Student: How can a binder grip a site where exposed hydrophobic side chains sit beside a cluster of positive charges? The target is the head-to-tail connector protein from Getseptimavirus, or possibly one domain of it: MYEVIVRPNADDLIRGMQDNVIRTVETYREAYAAVVDYAKNTYMELNPGYNRTVGNETYRVFTLDCGFNGAIKVRTV

The starting design is a 70-residue minibinder: NSKEEYLVAMEEIEDIIMKIVLEYRKDGGKSKTKKELIDEFEGIAAKQHPKNFDIHMKLFRKILDKLFAQ

Here is the predicted structure of the unmutated complex.
Amino acid sequence: MYEVIVRPNADDLIRGMQDNVIRTVETYREAYAAVVDYAKNTYMELNPGYNRTVGNETYRVFTLDCGFNGAIKVRTV
Amino acid sequence: NSKEEYLVAMEEIEDIIMKIVLEYRKDGGKSKTKKELIDEFEGIAAKQHPKNFDIHMKLFRKILDKLFAQ
Repeated sequence: MYEVIVRPNADDLIRGMQDNVIRTVETYREAYAAVVDYAKNTYMELNPGYNRTVGNETYRVFTLDCGFNGAIKVRTV
Repeated sequence: NSKEEYLVAMEEIEDIIMKIVLEYRKDGGKSKTKKELIDEFEGIAAKQHPKNFDIHMKLFRKILDKLFAQ
């Protein structure tokens, strides 16, 4: 199982938005398709992505740039 | 890899900034001034990832400018 998570941009952050799970899917292929669809619909440019470890969990982060410019994460659950 | 380390450090600092903004909003904007928030974050940024301090401070000031302009 994979969660697709969106981090708010700066404007959405100051309005009170937080990281939000937009999809939960069974396969990584489905998760990546959801990332591509979200980026397309919001005009985000996707980079190849990088891994991040939080505690013992590793997940893949997709972003054009950091610093509240929009980020999409895929986490195994 | 120094690029991944930079991005991970940035994401960690973003987690902290989100928490500070949420707490400020919960308090109805009454408990702390912009300067007090900057001073608090400055202590955190100096400890957490000192090599990235200037970049992290620039980001936090940008967010606070937006937060206090609304």

Tutor: It must cover the greasy surface while giving the charges polar partners. The structures and effects here all come from computation, not from experiment. Binder helix 1 runs past target R7, R52 and K73, and joins helix 3 over the target's hydrophobic patch of L13, I14 and F68.

Student: What does R25→K/L59→A/L67→I do to the binder?

Tutor: Computed binding goes down sharply. Originally, binder R25 hydrogen-bonds to the target backbone at I14 and R15, L59 covers target G67 and F68, and L67 touches target I14. The mutant has no reliable placement, so its contacts are unknown.

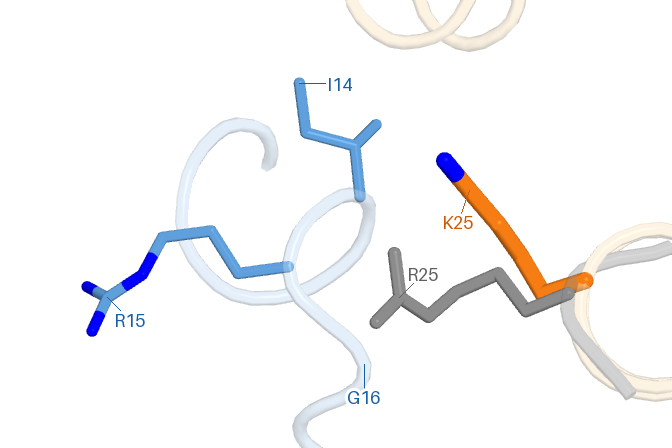
R25→K overlaid on the earlier pose near target I14, R15 and G16, with the old side chain gray, the new orange and target residues blue. Each close-up shows one of several predicted models, with close polar atoms joined by dashes; some don't hold up in repeat predictions, and the text doesn't count them.

Student: And D15→I/R25→K/Q70→Y?

Tutor: It underperforms badly in silico, with no dependable pose. Isoleucine cannot keep binder D15's salt bridges to target R7 and R52, a plausible cost, though the other mutations may contribute.

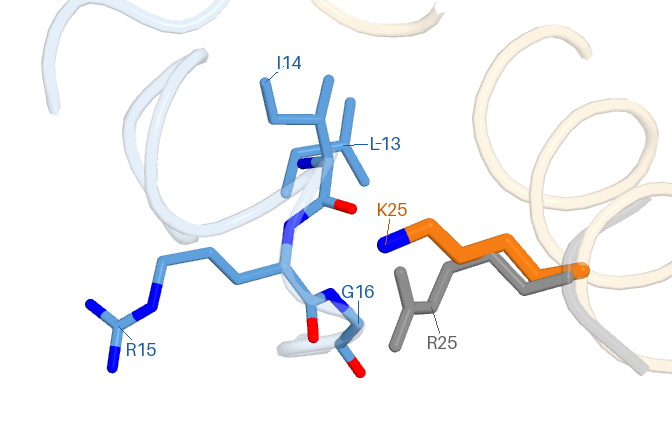
R25→K overlaid on the earlier pose, beside target L13 through G16.

Student: What about E4→K/E14→P/R25→A, all in helix 1?

Tutor: Predicted binding is greatly reduced, and the placement is uncertain. Binder E14's salt bridge to target R7 and R25's hydrogen bonds become impossible, while proline, lacking a backbone NH, may disrupt the helix.

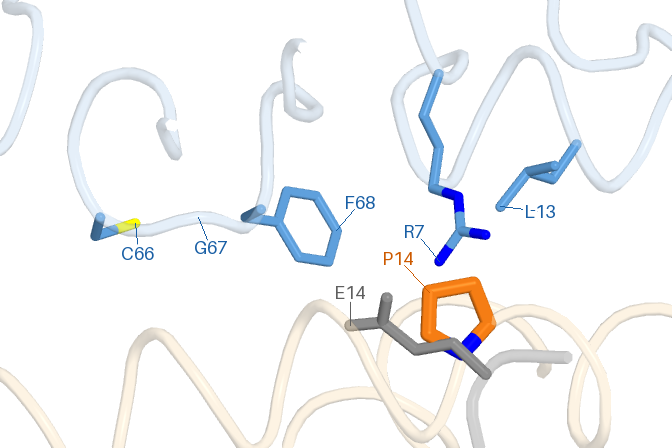
E14→P near target R7, G67 and F68.

Student: How does M10→S/D15→H fare?

Tutor: The calculation strongly disfavors it and finds no convincing pose. Serine offers less packing surface than the methionine resting on target C66, and histidine lacks the negative charge that pairs with target R7 and R52.

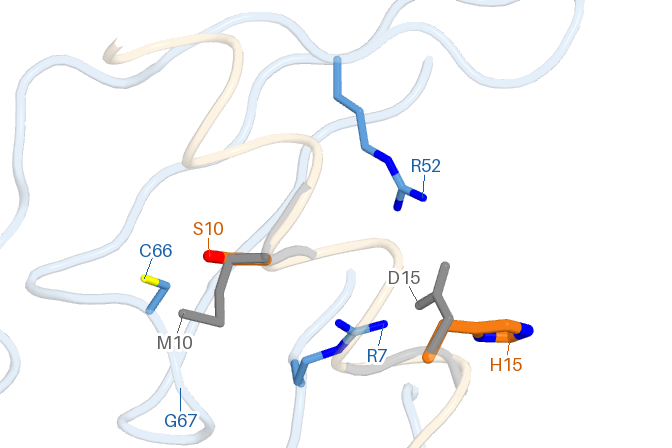
M10→S/D15→H overlaid on the earlier pose, with target R7, R52 and C66.

Student: What about E11→S alone?

Tutor: Computed binding drops steeply, leaving no trustworthy pose. Binder E11 pairs with target R52 and K73 and hydrogen-bonds to target Y59; short, neutral serine presumably cannot replace it in this arrangement.

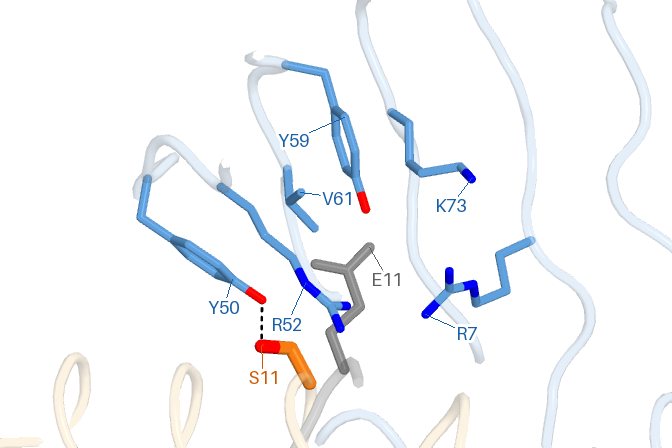
E11→S near target R52, Y59 and K73.

Student: And L67→M/Q70→F, near the binder's end?

Tutor: It is predicted to diminish binding greatly. Both original residues meet target I14, with Q70 making a hydrogen bond to its backbone that a phenyl ring cannot. The new contacts are unresolved.

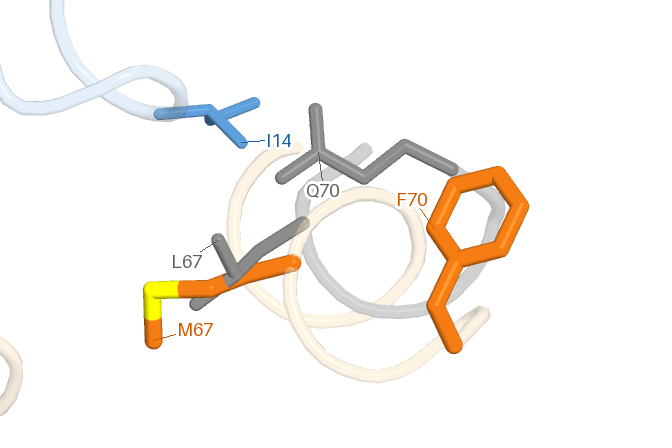
L67→M/Q70→F beside target I14.

Student: What happens with E11→S/E14→F/M18→Q?

Tutor: Predicted binding is improved, making this the current lead. The pose shifts: binder S11 hydrogen-bonds to target R7 and Y50, F14 trades glutamate's salt bridge for packing against target R7, N9, A10 and L13, and binder Q18 hydrogen-bonds to target D19. Binder D15 also gains target K73. Since E11→S alone is disfavored, its effect apparently depends on the accompanying mutations.

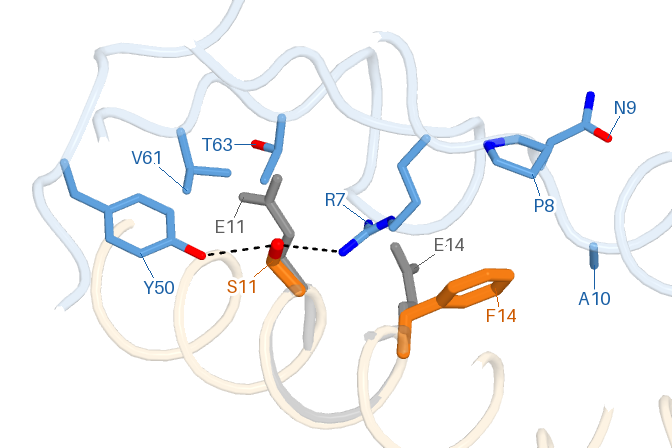
E11→S/E14→F near target R7, A10 and Y50, with the old binder overlaid on the new pose.

Student: From there, what does V8→L/D15→E do?

Tutor: It underperforms by a wide margin in silico. Binder position 8 still touches target Y50. E15 keeps target R52 and reaches Y59, but loses the salt bridges to target R7 and K73, suggesting that length matters as well as charge.

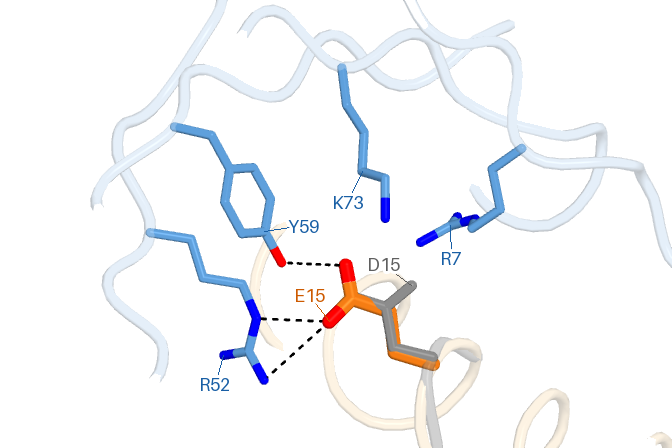
D15→E among target R7, R52, Y59 and K73.

Student: And S11→R/D15→Q?

Tutor: Computed binding goes far down, without a settled pose. Binder S11's hydroxyl and D15's charge both engage target R7; removing them and adding a cation probably makes this basic region repulsive.

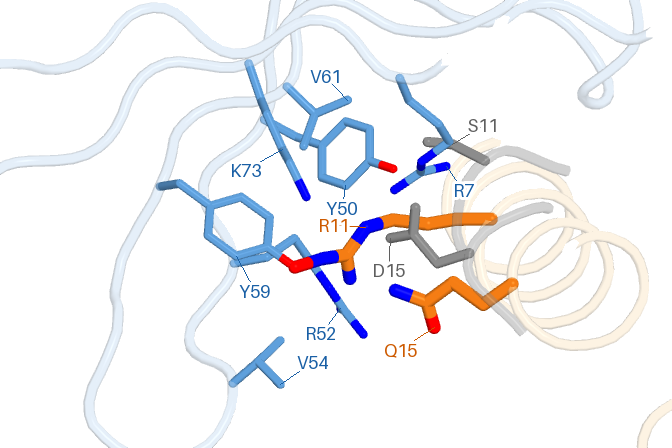
S11→R/D15→Q near target R7, R52 and K73.

Student: What about S11→K by itself?

Tutor: The calculation heavily disfavors it and cannot place it reliably. A long, positive side chain likely fits poorly where serine hydrogen-bonds to target R7 and Y50.

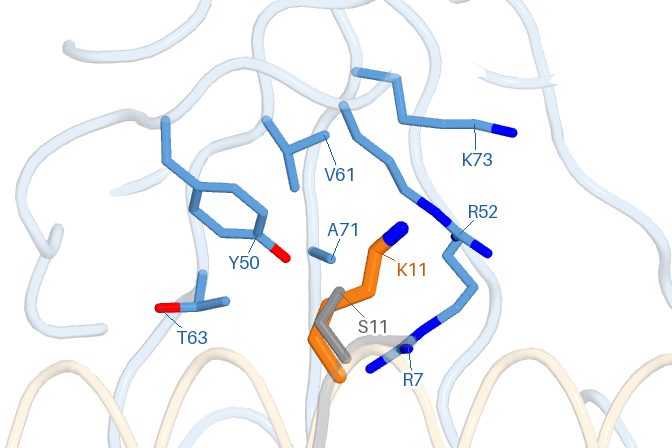
S11→K near target R7, Y50 and K73.

Student: How about L7→P/K66→M?

Tutor: Predicted binding is reduced. Binder P7 keeps target C66 but loses N47, and may strain helix 1. Binder M66 touches target D11 without lysine's salt bridge, and binder D15 loses target K73.

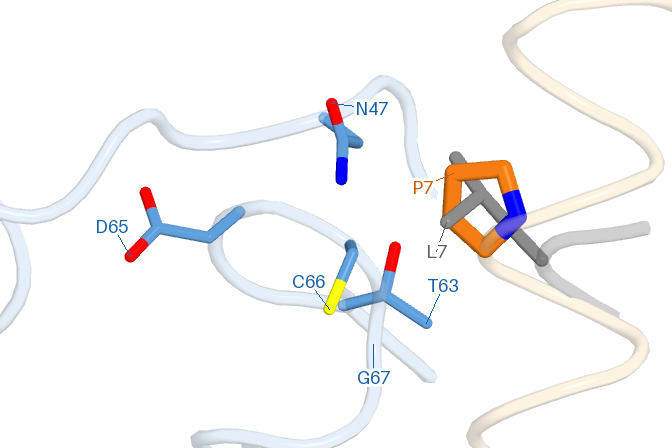
L7→P near target N47 and C66.

Student: And I55→E, in helix 3?

Tutor: This mutant outperforms the current lead in silico and replaces it. Neither side chain steadily touches the target, so direct contacts don't explain the gain. Binder I17, L59 and I63 now pack against target F68, possibly an indirect effect.

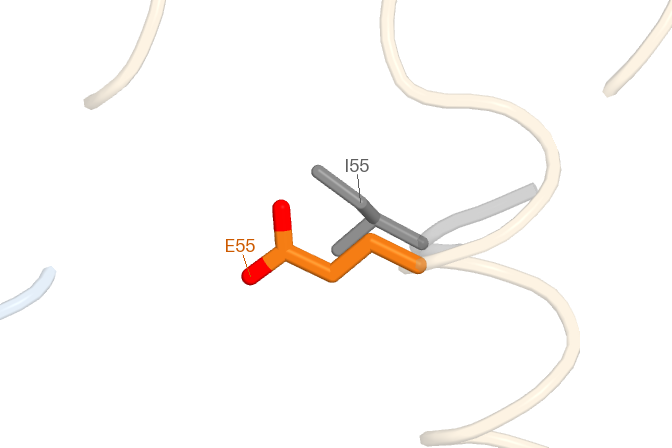
I55→E, with no target residue near enough to draw.

Student: What does S11→D/Q18→M do?

Tutor: Computed binding goes down. Binder D11 gains salt bridges to target R7 and R52, while M18 exchanges the hydrogen bond to target D19 for packing against target A10 and I14. Binder L7, M10 and F14 lose contacts, so added charge pairs need not mean a better interface.

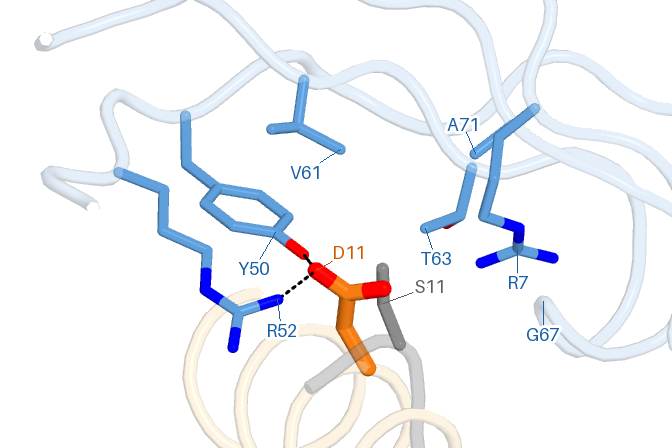
S11→D near target R7, Y50 and R52.

Student: And V8→Q/R25→L?

Tutor: It is predicted to boost binding and becomes the current lead. Binder Q8 stays against target Y50, while L25 gives up arginine's hydrogen bond to target I14 and only grazes the surface. Binder L22 gains target G16, and L67 gains target I14. That packing may help, but neither mutation can be credited alone.

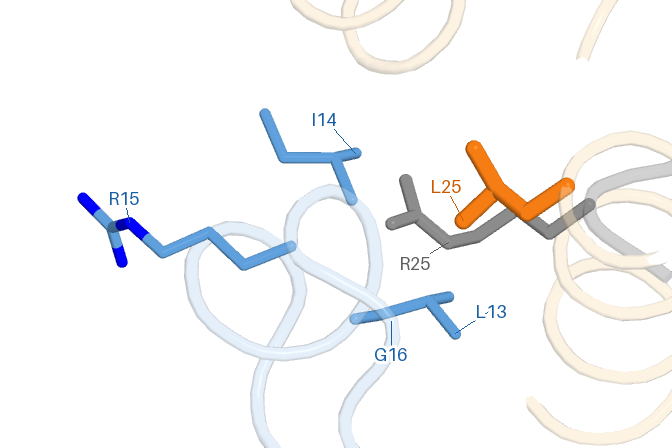
R25→L near target L13, I14 and G16.

Student: What about Q8→V/S11→D/F14→W?

Tutor: Predicted binding is much reduced. Binder D11 again pairs with target R7 and R52, but binder E12 loses target R52 and D15 loses target K73, perhaps through competition among acids. W14 hydrogen-bonds to target G67 yet lacks phenylalanine's packing against target P8, N9, L13 and F68.

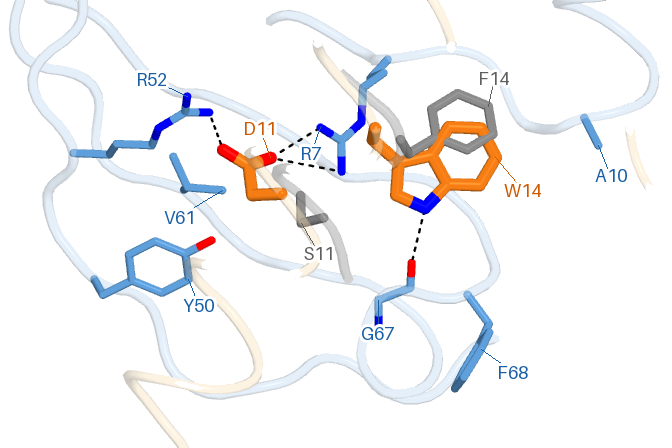
S11→D/F14→W near target R7, R52 and F68.

Student: How does M10→Y/L22→W fare?

Tutor: It underperforms severely in silico. Binder Y10 keeps target F68 but loses G67, and W22 keeps target G16 and Q18 but loses L13. The rings may fit less closely than flexible aliphatic chains.

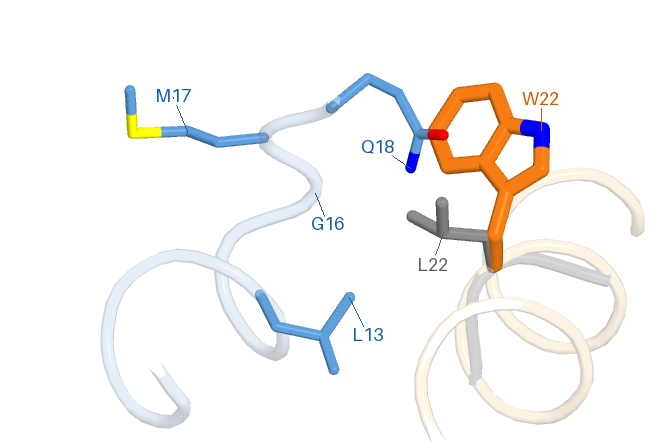
L22→W near target L13, G16 and Q18.

Student: And E12→M/F14→H/D15→F?

Tutor: Computed binding falls sharply, with no credible pose. The mutations remove acids facing target R52 and its basic neighbors, and substitute a more polar ring for the one covering target L13 and F68. Either change could hurt.

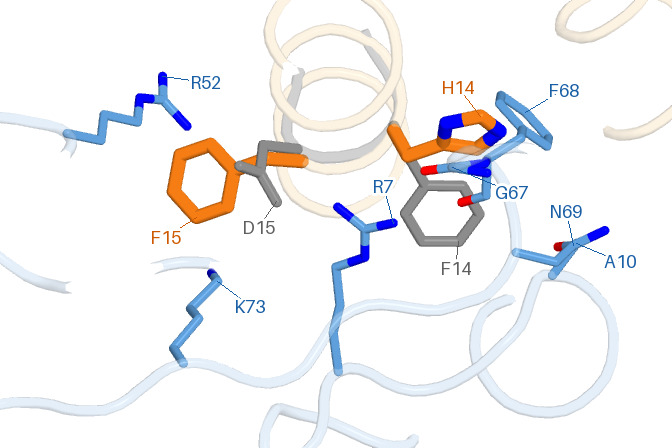
F14→H/D15→F overlaid on the earlier pose, near target R7, R52 and F68.

Student: What does Q8→L/L67→Q do?

Tutor: It is strongly disfavored by the calculation, and its placement is unclear. Glutamine may suit target I14 less than leucine does. Both mutants with binder L8, at the position facing target Y50, fare poorly, but neither isolates it.

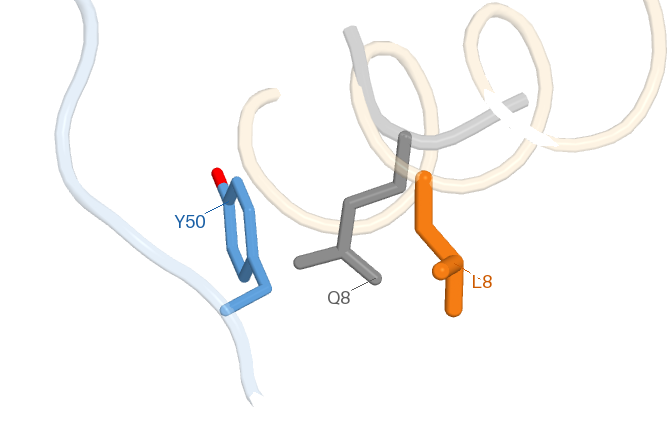
Q8→L beside target Y50.

Student: Which design comes out best overall?

Tutor: The one carrying V8→Q/E11→S/E14→F/M18→Q/R25→L/I55→E, with a confidently modelled interface and predicted binding far above the start: NSKEEYLQAMSEIFDIIQKIVLEYLKDGGKSKTKKELIDEFEGIAAKQHPKNFDEHMKLFRKILDKLFAQ

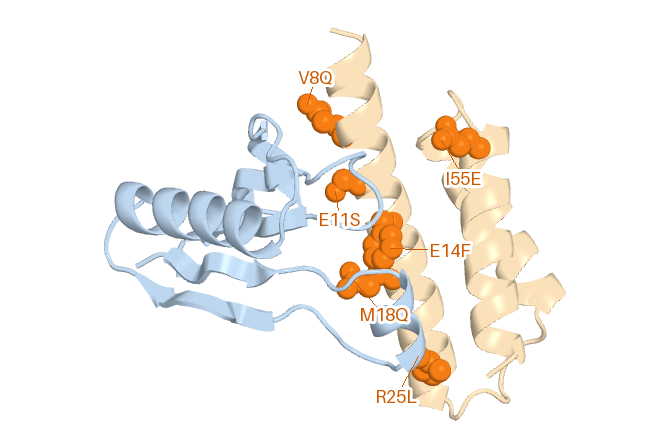
The final complex, with the target pale blue, the binder pale orange and mutated side chains as orange spheres.

Student: So what does this target want from a binder?

Tutor: The predictions favor a helix with small, neutral S11 against target R7, D15 among target R7, R52 and K73, and E12 beside target R52. They also favor binder F14 spanning target L13 and F68, and binder Q18 hydrogen-bonding to target D19. Aliphatic side chains at binder positions 10, 17, 21, 22, 59, 63 and 67 cover the hydrophobic patch, while binder K66 pairs with target D11.

They disfavor positive charge at binder position 11. On evidence from combined mutations only, they also argue against replacing D15, putting aspartate at 11, introducing proline into helix 1, or using bulkier rings at 10, 14 and 22.